The starting design was a 122-residue nanobody (VHH), modelled against a prenyltransferase sequence that may be just one domain of the protein.

Target: MDREKLIETLRKASPAHGDYETNILNGAYDNNWPVWYAAYVVGVLGMEAIKPAKLTRLLIEAYEEHQKQNPDADWPTFYADYIINNLT

Starting design: QVQLVESGGGVVQAGGSLRLSCAASGSIDYIQTMAWYRQAPGNVRRLVAAIRSGSGATNYEDSVRGRFTISRDNAENTVSLQMNSLKPEDTAIYYCNVIYRSNGPAPYEESWGQGTQVTVSS

The two are predicted to dock like this:
Amino acid sequence: MDREKLIETLRKASPAHGDYETNILNGAYDNNWPVWYAAYVVGVLGMEAIKPAKLTRLLIEAYEEHQKQNPDADWPTFYADYIINNLT
Amino acid sequence: QVQLVESGGGVVQAGGSLRLSCAASGSIDYIQTMAWYRQAPGNVRRLVAAIRSGSGATNYEDSVRGRFTISRDNAENTVSLQMNSLKPEDTAIYYCNVIYRSNGPAPYEESWGQGTQVTVSS
């Protein structure tokens, strides 16, 4: 999995998901964002090495670890590193 | 923290025009909505106009529809309010508002500008 491409994909996932929340959900916060982000990332990258359910779980874990360890860290970088380090 | 800086307020005669501008700066991951509110003396702050990201959908208070136009420059995180055919009833402090998040999965936050005075004399 290309680290730089995953970072960029995650960075783009946020405004894409935000537009869905704003315009489809009428501004409501989507508590199921890990599912939406996982589908977005798989759809953009075609990640055959990772199943959508596993990526969903890793996104939930990455959120929790980011808040716990360093909430000021650049979140797409932190998430990408967490995902890559936990693929195996 | 997002900071909002309004400009363009002033004194104008009835029937005249003004253009308000508001620039958002700081740590912004996504802006959901930018808006203008106004507050006349003795009244609550009320929505004047809002514009949504993505679709660009707009919403206006009935009393300003057809006279005011909200627009957004996504590249500069700037929202403008073109105010035409101004009336004395439009006299108020106008506040810029943004609904945004500073982090991808974080809940939305709200920030307000300090306000800019618009005075419409007869």

Numbering runs sequentially along each chain, not by an antibody scheme. Every structure and outcome here is a computational prediction, with no experimental check.

The nanobody sat on a mostly helical surface. In CDR1, D29 hydrogen-bonded to target S14 and W75, Y30 lay on target P15, G18 and D19, and Q32 bonded to target T22. CDR2 reached target T22 and N23 through R52, S53 and S55. In CDR3, R101 bonded to target S14 and formed a salt bridge with target E21. N103 rested on target W75, P105 nestled among the target's W33, Y63, W75 and Y79, and Y108 met target E21 and Y29.

Each variant was built on the best design so far, called the working design, and compared with it.

## Variant 1

With R101N+N103L, predicted binding was weaker. No reliable pose emerged, so the new contacts are unknown. Asparagine is shorter than arginine and cannot form its salt bridge with target E21, while leucine removed a polar group beside target W75. Either could have mattered.

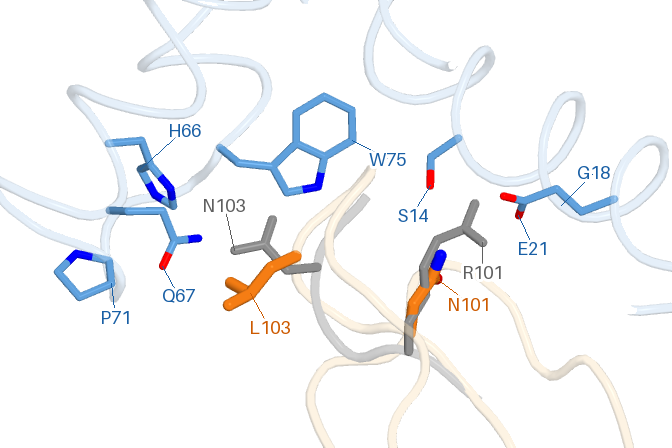
R101N+N103L near target S14, E21 and W75, with old side chains gray, new ones orange and target residues blue. Each close-up shows one of several predicted models, with close polar atoms joined by dashes; some don't hold up in repeat predictions, and the text doesn't count them.

## Variant 2

R101F was strongly disfavored by the calculation. The binder no longer had a dependable placement. Phenylalanine offers neither hydrogen bond donors for target S14 nor a charge for target E21, which suggests that this site needs polar chemistry.

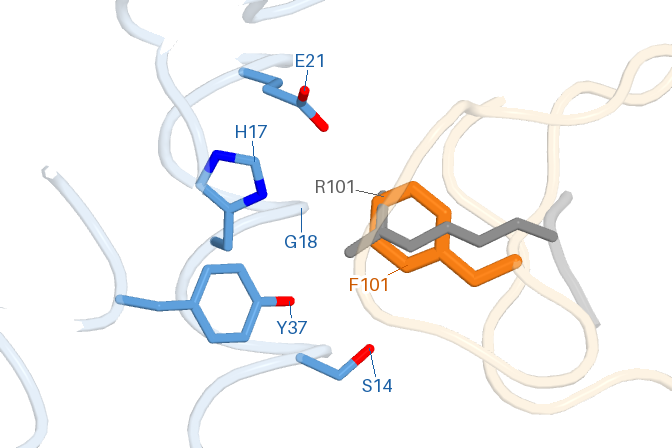
R101F with target S14, H17, E21 and Y37.

## Variant 3

Y30W+Q32R raised predicted affinity and became the working design. W30 still covered target P15 and G18 but lacked the tyrosine's hydrogen bonds to target G18, D19 and T22. R32 left target T22 for the backbone of target G27. Binder R52 also shifted, bonding to the backbone of target N26 instead of T22, and S55 lost its bond to target N23.

A broad indole may suit the flat patch that proline and glycine leave on a helix, and arginine has the length to reach loop carbonyls. Neither change was tested alone.

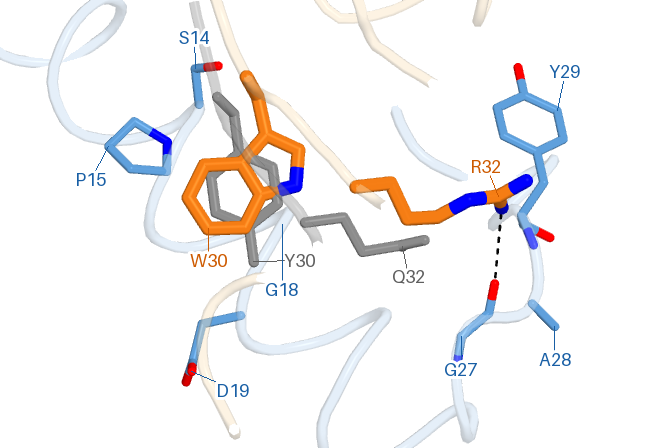
Y30W+Q32R with target P15, G18, D19 and G27.

## Variant 4

S53M+R101P+N103G underperformed badly in silico. Its position on the target was uncertain. In the working design, S53 only grazed target T22, but R101 bonded to target S14 and Y37, and N103 to the backbone of target P71, A73 and W75. Proline and glycine cannot supply those side-chain bonds, and both could also have reshaped CDR3.

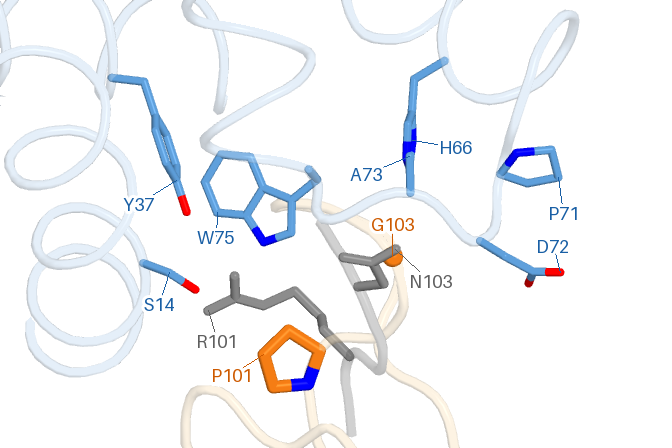
R101P+N103G with target S14, Y37, P71, A73 and W75.

## Variant 5

Predicted affinity was lower for W30Y+S55D+R101K. Y30 regained hydrogen bonds to target G18 and T22, and D55 bonded through its backbone to target N23. K101 kept the bonds to target Y37 and the S14 backbone, trading the S14 side chain for H17. Binder D29 lost its bond to target S14 and its packing on target W75.

The contacts don't single out a cause. Giving up the indole, or adding a carboxylate near an acidic stretch of the target, may have contributed.

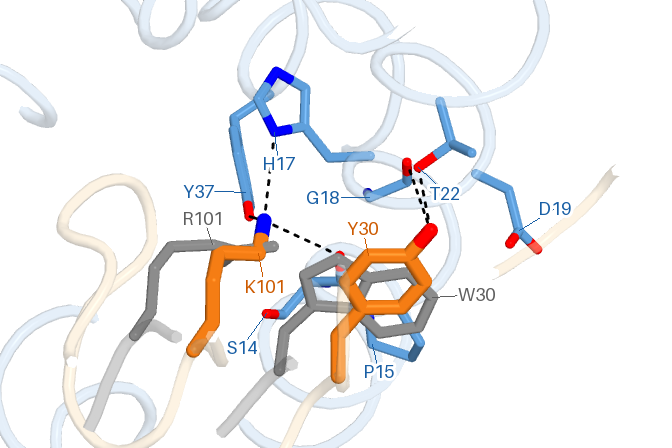
W30Y+R101K with target S14, H17, G18, T22 and Y37.

## Variant 6

D29N+R52F+P105K made predicted binding much weaker. No trustworthy pose remained. P105 had sat among target W33, Y37, W75 and Y79, where a flexible, charged lysine is plausibly a poor substitute for a compact ring. However, D29N also altered the partner of target S14 and W75, and R52F removed the donor to the target N26 backbone.

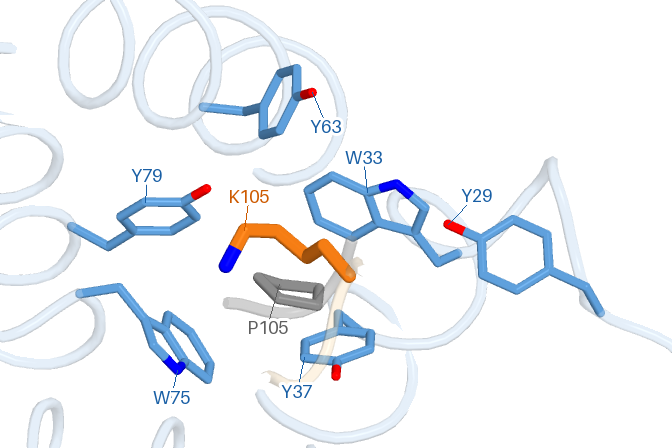
P105K among target W33, Y37, W75 and Y79.

## Variant 7

The calculation disfavored G104L+A106V. G104 had hardly reached target W75, whereas L104 packed against target W33, Y37 and W75. V106, though, lost the alanine's packing on target Y29 and W33, keeping only a slight touch on the former. Binder W30 gained contacts, but R101 lost a bond to target S14 and R52 its bond to target N26. Extra bulk on both sides of binder P105 may have unseated the loop.

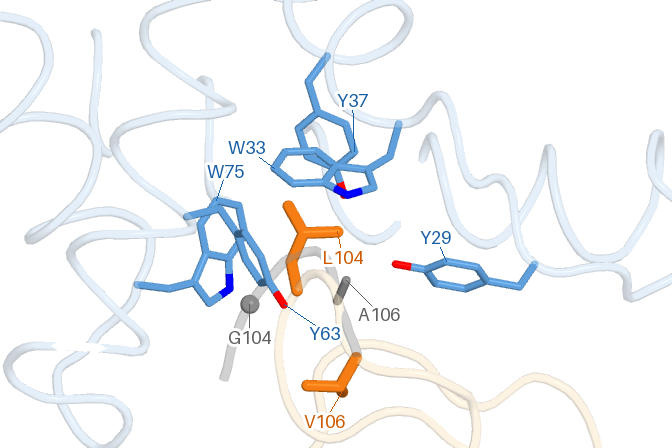
G104L+A106V with target Y29, W33, Y37 and W75.

## Variant 8

The modelled interface deteriorated with R52G+G104R. Glycine gave up R52's packing on target T22 and its bond to the target N26 backbone. R104 found a hydrogen bond to target Q67, while binder D29 lost its bond to target S14 and Y108 slipped off target Y29. The new contacts apparently did not repay these losses.

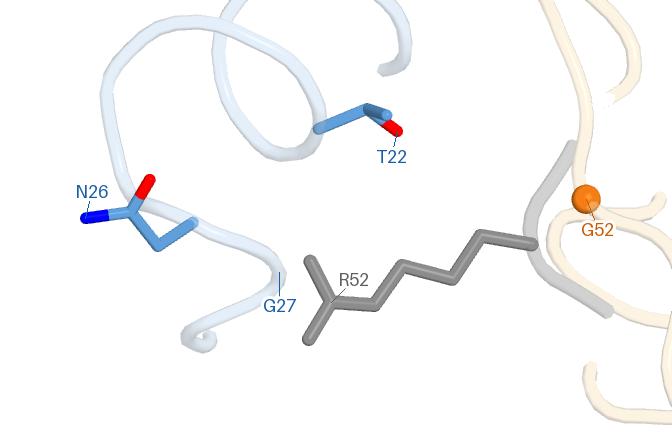
R52G with target T22, N26 and G27.

## Variant 9

R32G+G104T gave far lower predicted affinity. The binder could not be placed with confidence. R32G removed the side chain that reached the target G27 backbone. G104T put a β-branched residue beside target W75, where the loop may rely on glycine's backbone freedom.

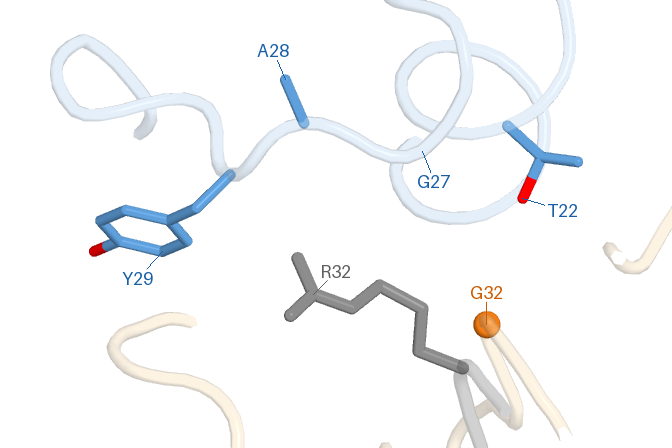
R32G with target T22, G27 and Y29.

## Variant 10

D29V+G104E fell far behind the working design in silico. Again, there was no reliable pose. Valine cannot make the aspartate's hydrogen bonds to target S14 and W75, and glutamate brought a charge close to the target's aromatic cluster. Both are plausible liabilities.

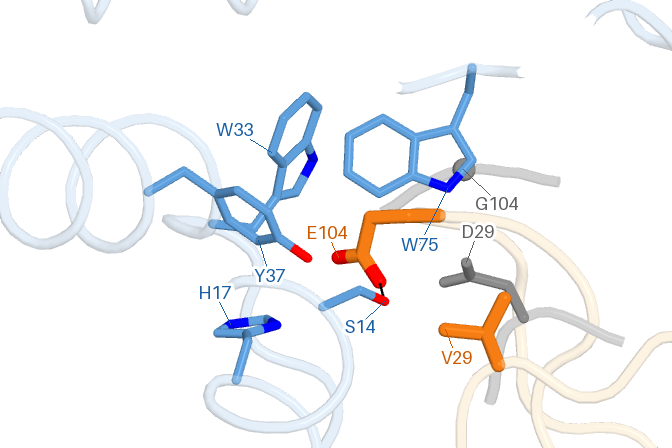
D29V+G104E with target S14, W33, Y37 and W75.

## Variant 11

For S55N+Y108R, predicted binding was weaker. Position 55 stayed marginal, just brushing target T22. R108 still packed on target Y29 but lost the tyrosine's hydrogen bond and packing with target E21, and no salt bridge replaced them. Binder D29 also let go of target W75, although CDR3 gained bonds to target H17, Y37 and W75. Opposite charges evidently did not guarantee a pairing.

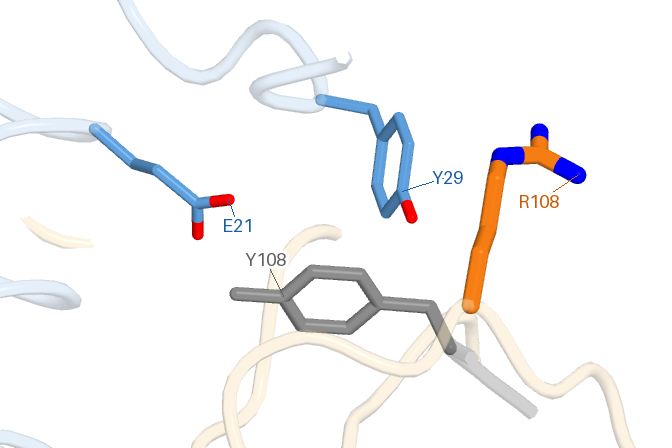
Y108R with target E21 and Y29.

## Variant 12

W30Y+R32Y caused a large drop in predicted affinity. Y30 kept the packing on target P15 and G18 and added hydrogen bonds to target G18 and D19. Y32 abandoned the target G27 backbone to bond with and pack on target E21, while binder Y108 lost its own bond to that glutamate. The tyrosines at 32 and 108 may have competed for one partner.

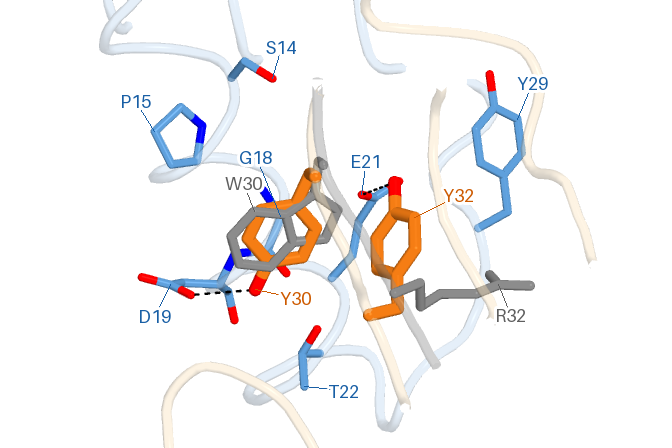
W30Y+R32Y with target P15, G18, D19 and E21.

## Variant 13

R101N on its own was heavily disfavored by the calculation. It left no credible pose in place of the one where arginine bonded to target S14 and Y37. Since asparagine is polar, polarity alone seems insufficient here. Reach, positive charge or both probably matter.

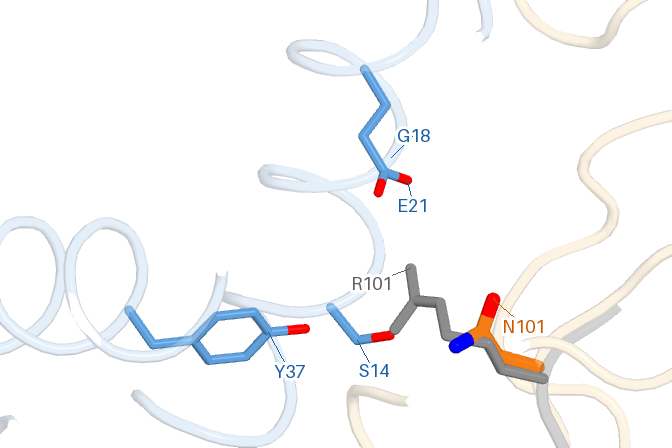
R101N with target S14, E21 and Y37.

## Variant 14

P107T improved the modelled interface and was carried forward. Proline had only skimmed target Y63 and Q67, and threonine only skimmed Y63, so direct contacts explain little.

The neighbors changed more. The backbones of binder P105 and A106 gained hydrogen bonds to target Y37 and Y29 respectively, and W30 added packing on target D19. Bonds from D29 to target S14 and from R52 to target N26 were lost, as was A106's packing on target Y29. Removing proline's constraint may have let CDR3 settle more comfortably.

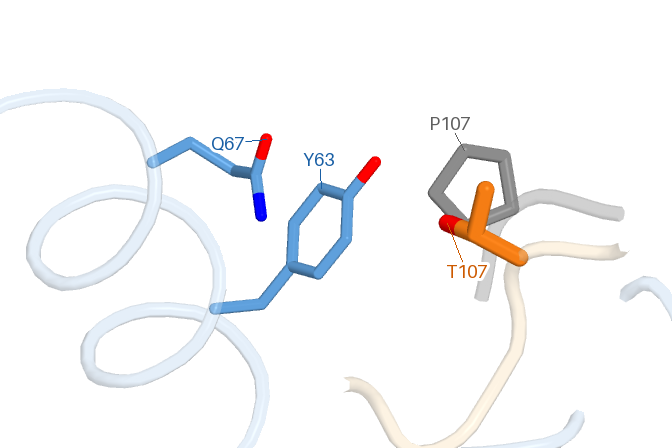
P107T with target Y63 and Q67.

## Variant 15

Predicted binding was far weaker with R101L+N103Y+P105V. The binder had no well-defined placement. Leucine could not reproduce R101's bonds to target S14 or the salt bridge to target E21 seen in this working design. Tyrosine replaced a small side chain bonded to the target backbone around P71 and A73, and valine replaced the ring in the aromatic cluster. Their separate costs are unknown.

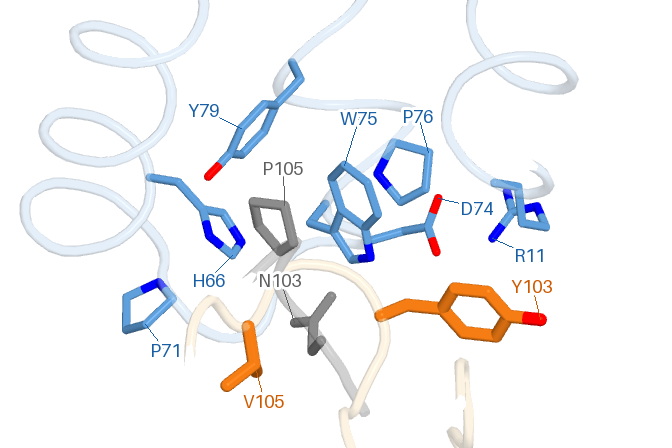
N103Y+P105V laid onto the earlier design's pose, with target H66, P71, W75 and Y79.

## Variant 16

S55G+R101K+N103T outperformed the working design in silico and replaced it. G55 made no steady contact, where serine had barely reached target T22. K101 kept both bonds to target S14 and exchanged the E21 salt bridge for a bond to target H17. T103 gave up the asparagine's bonds to the target backbone and only brushed target H66 and W75, while binder A106 regained packing on target Y29.

The contacts don't clearly explain the gain. Lysine also appeared in the disfavored variant 5, so it looks compatible with the site but cannot take the credit alone.

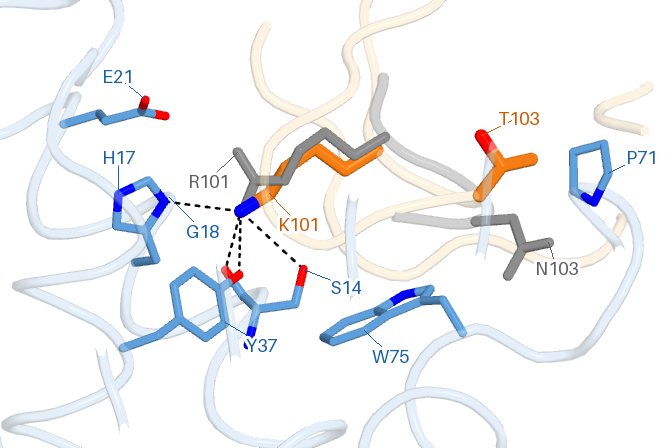
R101K+N103T with target S14, H17, E21 and W75.

## Variant 17

The modelled interface deteriorated sharply with W30H+A106I. H30 made hydrogen bonds to target G18, D19 and T22 but lost the packing on target P15. I106 kept target W33 but lost both packing and a backbone bond with target Y29. Binder D29 and R32 regained bonds, while K101 lost one to target S14 and Y108 stopped packing on target E21. The added hydrogen bonds apparently could not make up for a poorer fit.

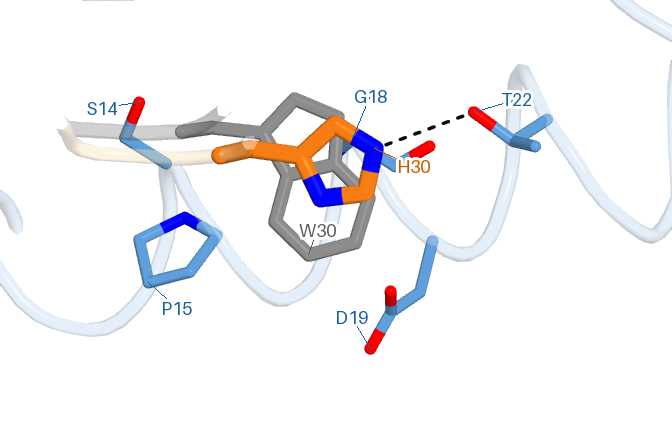
W30H with target P15, G18, D19 and T22.

## The resulting design

Variant 16 was the best overall, carrying Y30W+Q32R+S55G+R101K+N103T+P107T. Its predicted binding was far stronger than the starting design's, and its interface was modelled with confidence.

Final sequence: QVQLVESGGGVVQAGGSLRLSCAASGSIDWIRTMAWYRQAPGNVRRLVAAIRSGGGATNYEDSVRGRFTISRDNAENTVSLQMNSLKPEDTAIYYCNVIYKSTGPATYEESWGQGTQVTVSS

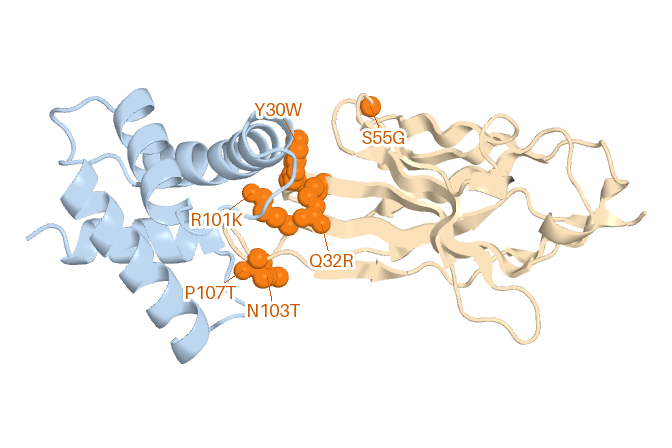
The whole final complex, with the target pale blue, the binder pale orange and side chains that differ from the start as orange spheres.

## What this target wants from a binder

The predictions favor a long, positively charged side chain at binder position 101, reaching target S14 and its neighbors. Arginine and lysine both held a pose, whereas every variant with asparagine, phenylalanine, proline or leucine there lost it.

The other preferences rest mostly on combined changes and are less certain. In CDR1, the calculations favor D29 against target S14 and W75, and a broad aromatic, W30, over target P15, G18 and D19. In CDR3, they favor compact residues: G104, P105 among target W33, Y37, W75 and Y79, and A106 against target Y29 and W33. Beside these, Y108 supplies a ring and a hydroxyl for target E21 and Y29. Threonine was preferred to proline at 107 in a single change, probably through loop shape.

The predictions argue against adding bulk or charge at binder positions 104 to 106, stripping the arginines at 32 and 52, or crowding target E21 with another tyrosine. They also caution against trading the packing of W30 for extra hydrogen bonds, which repeatedly appeared in variants with weaker predicted binding.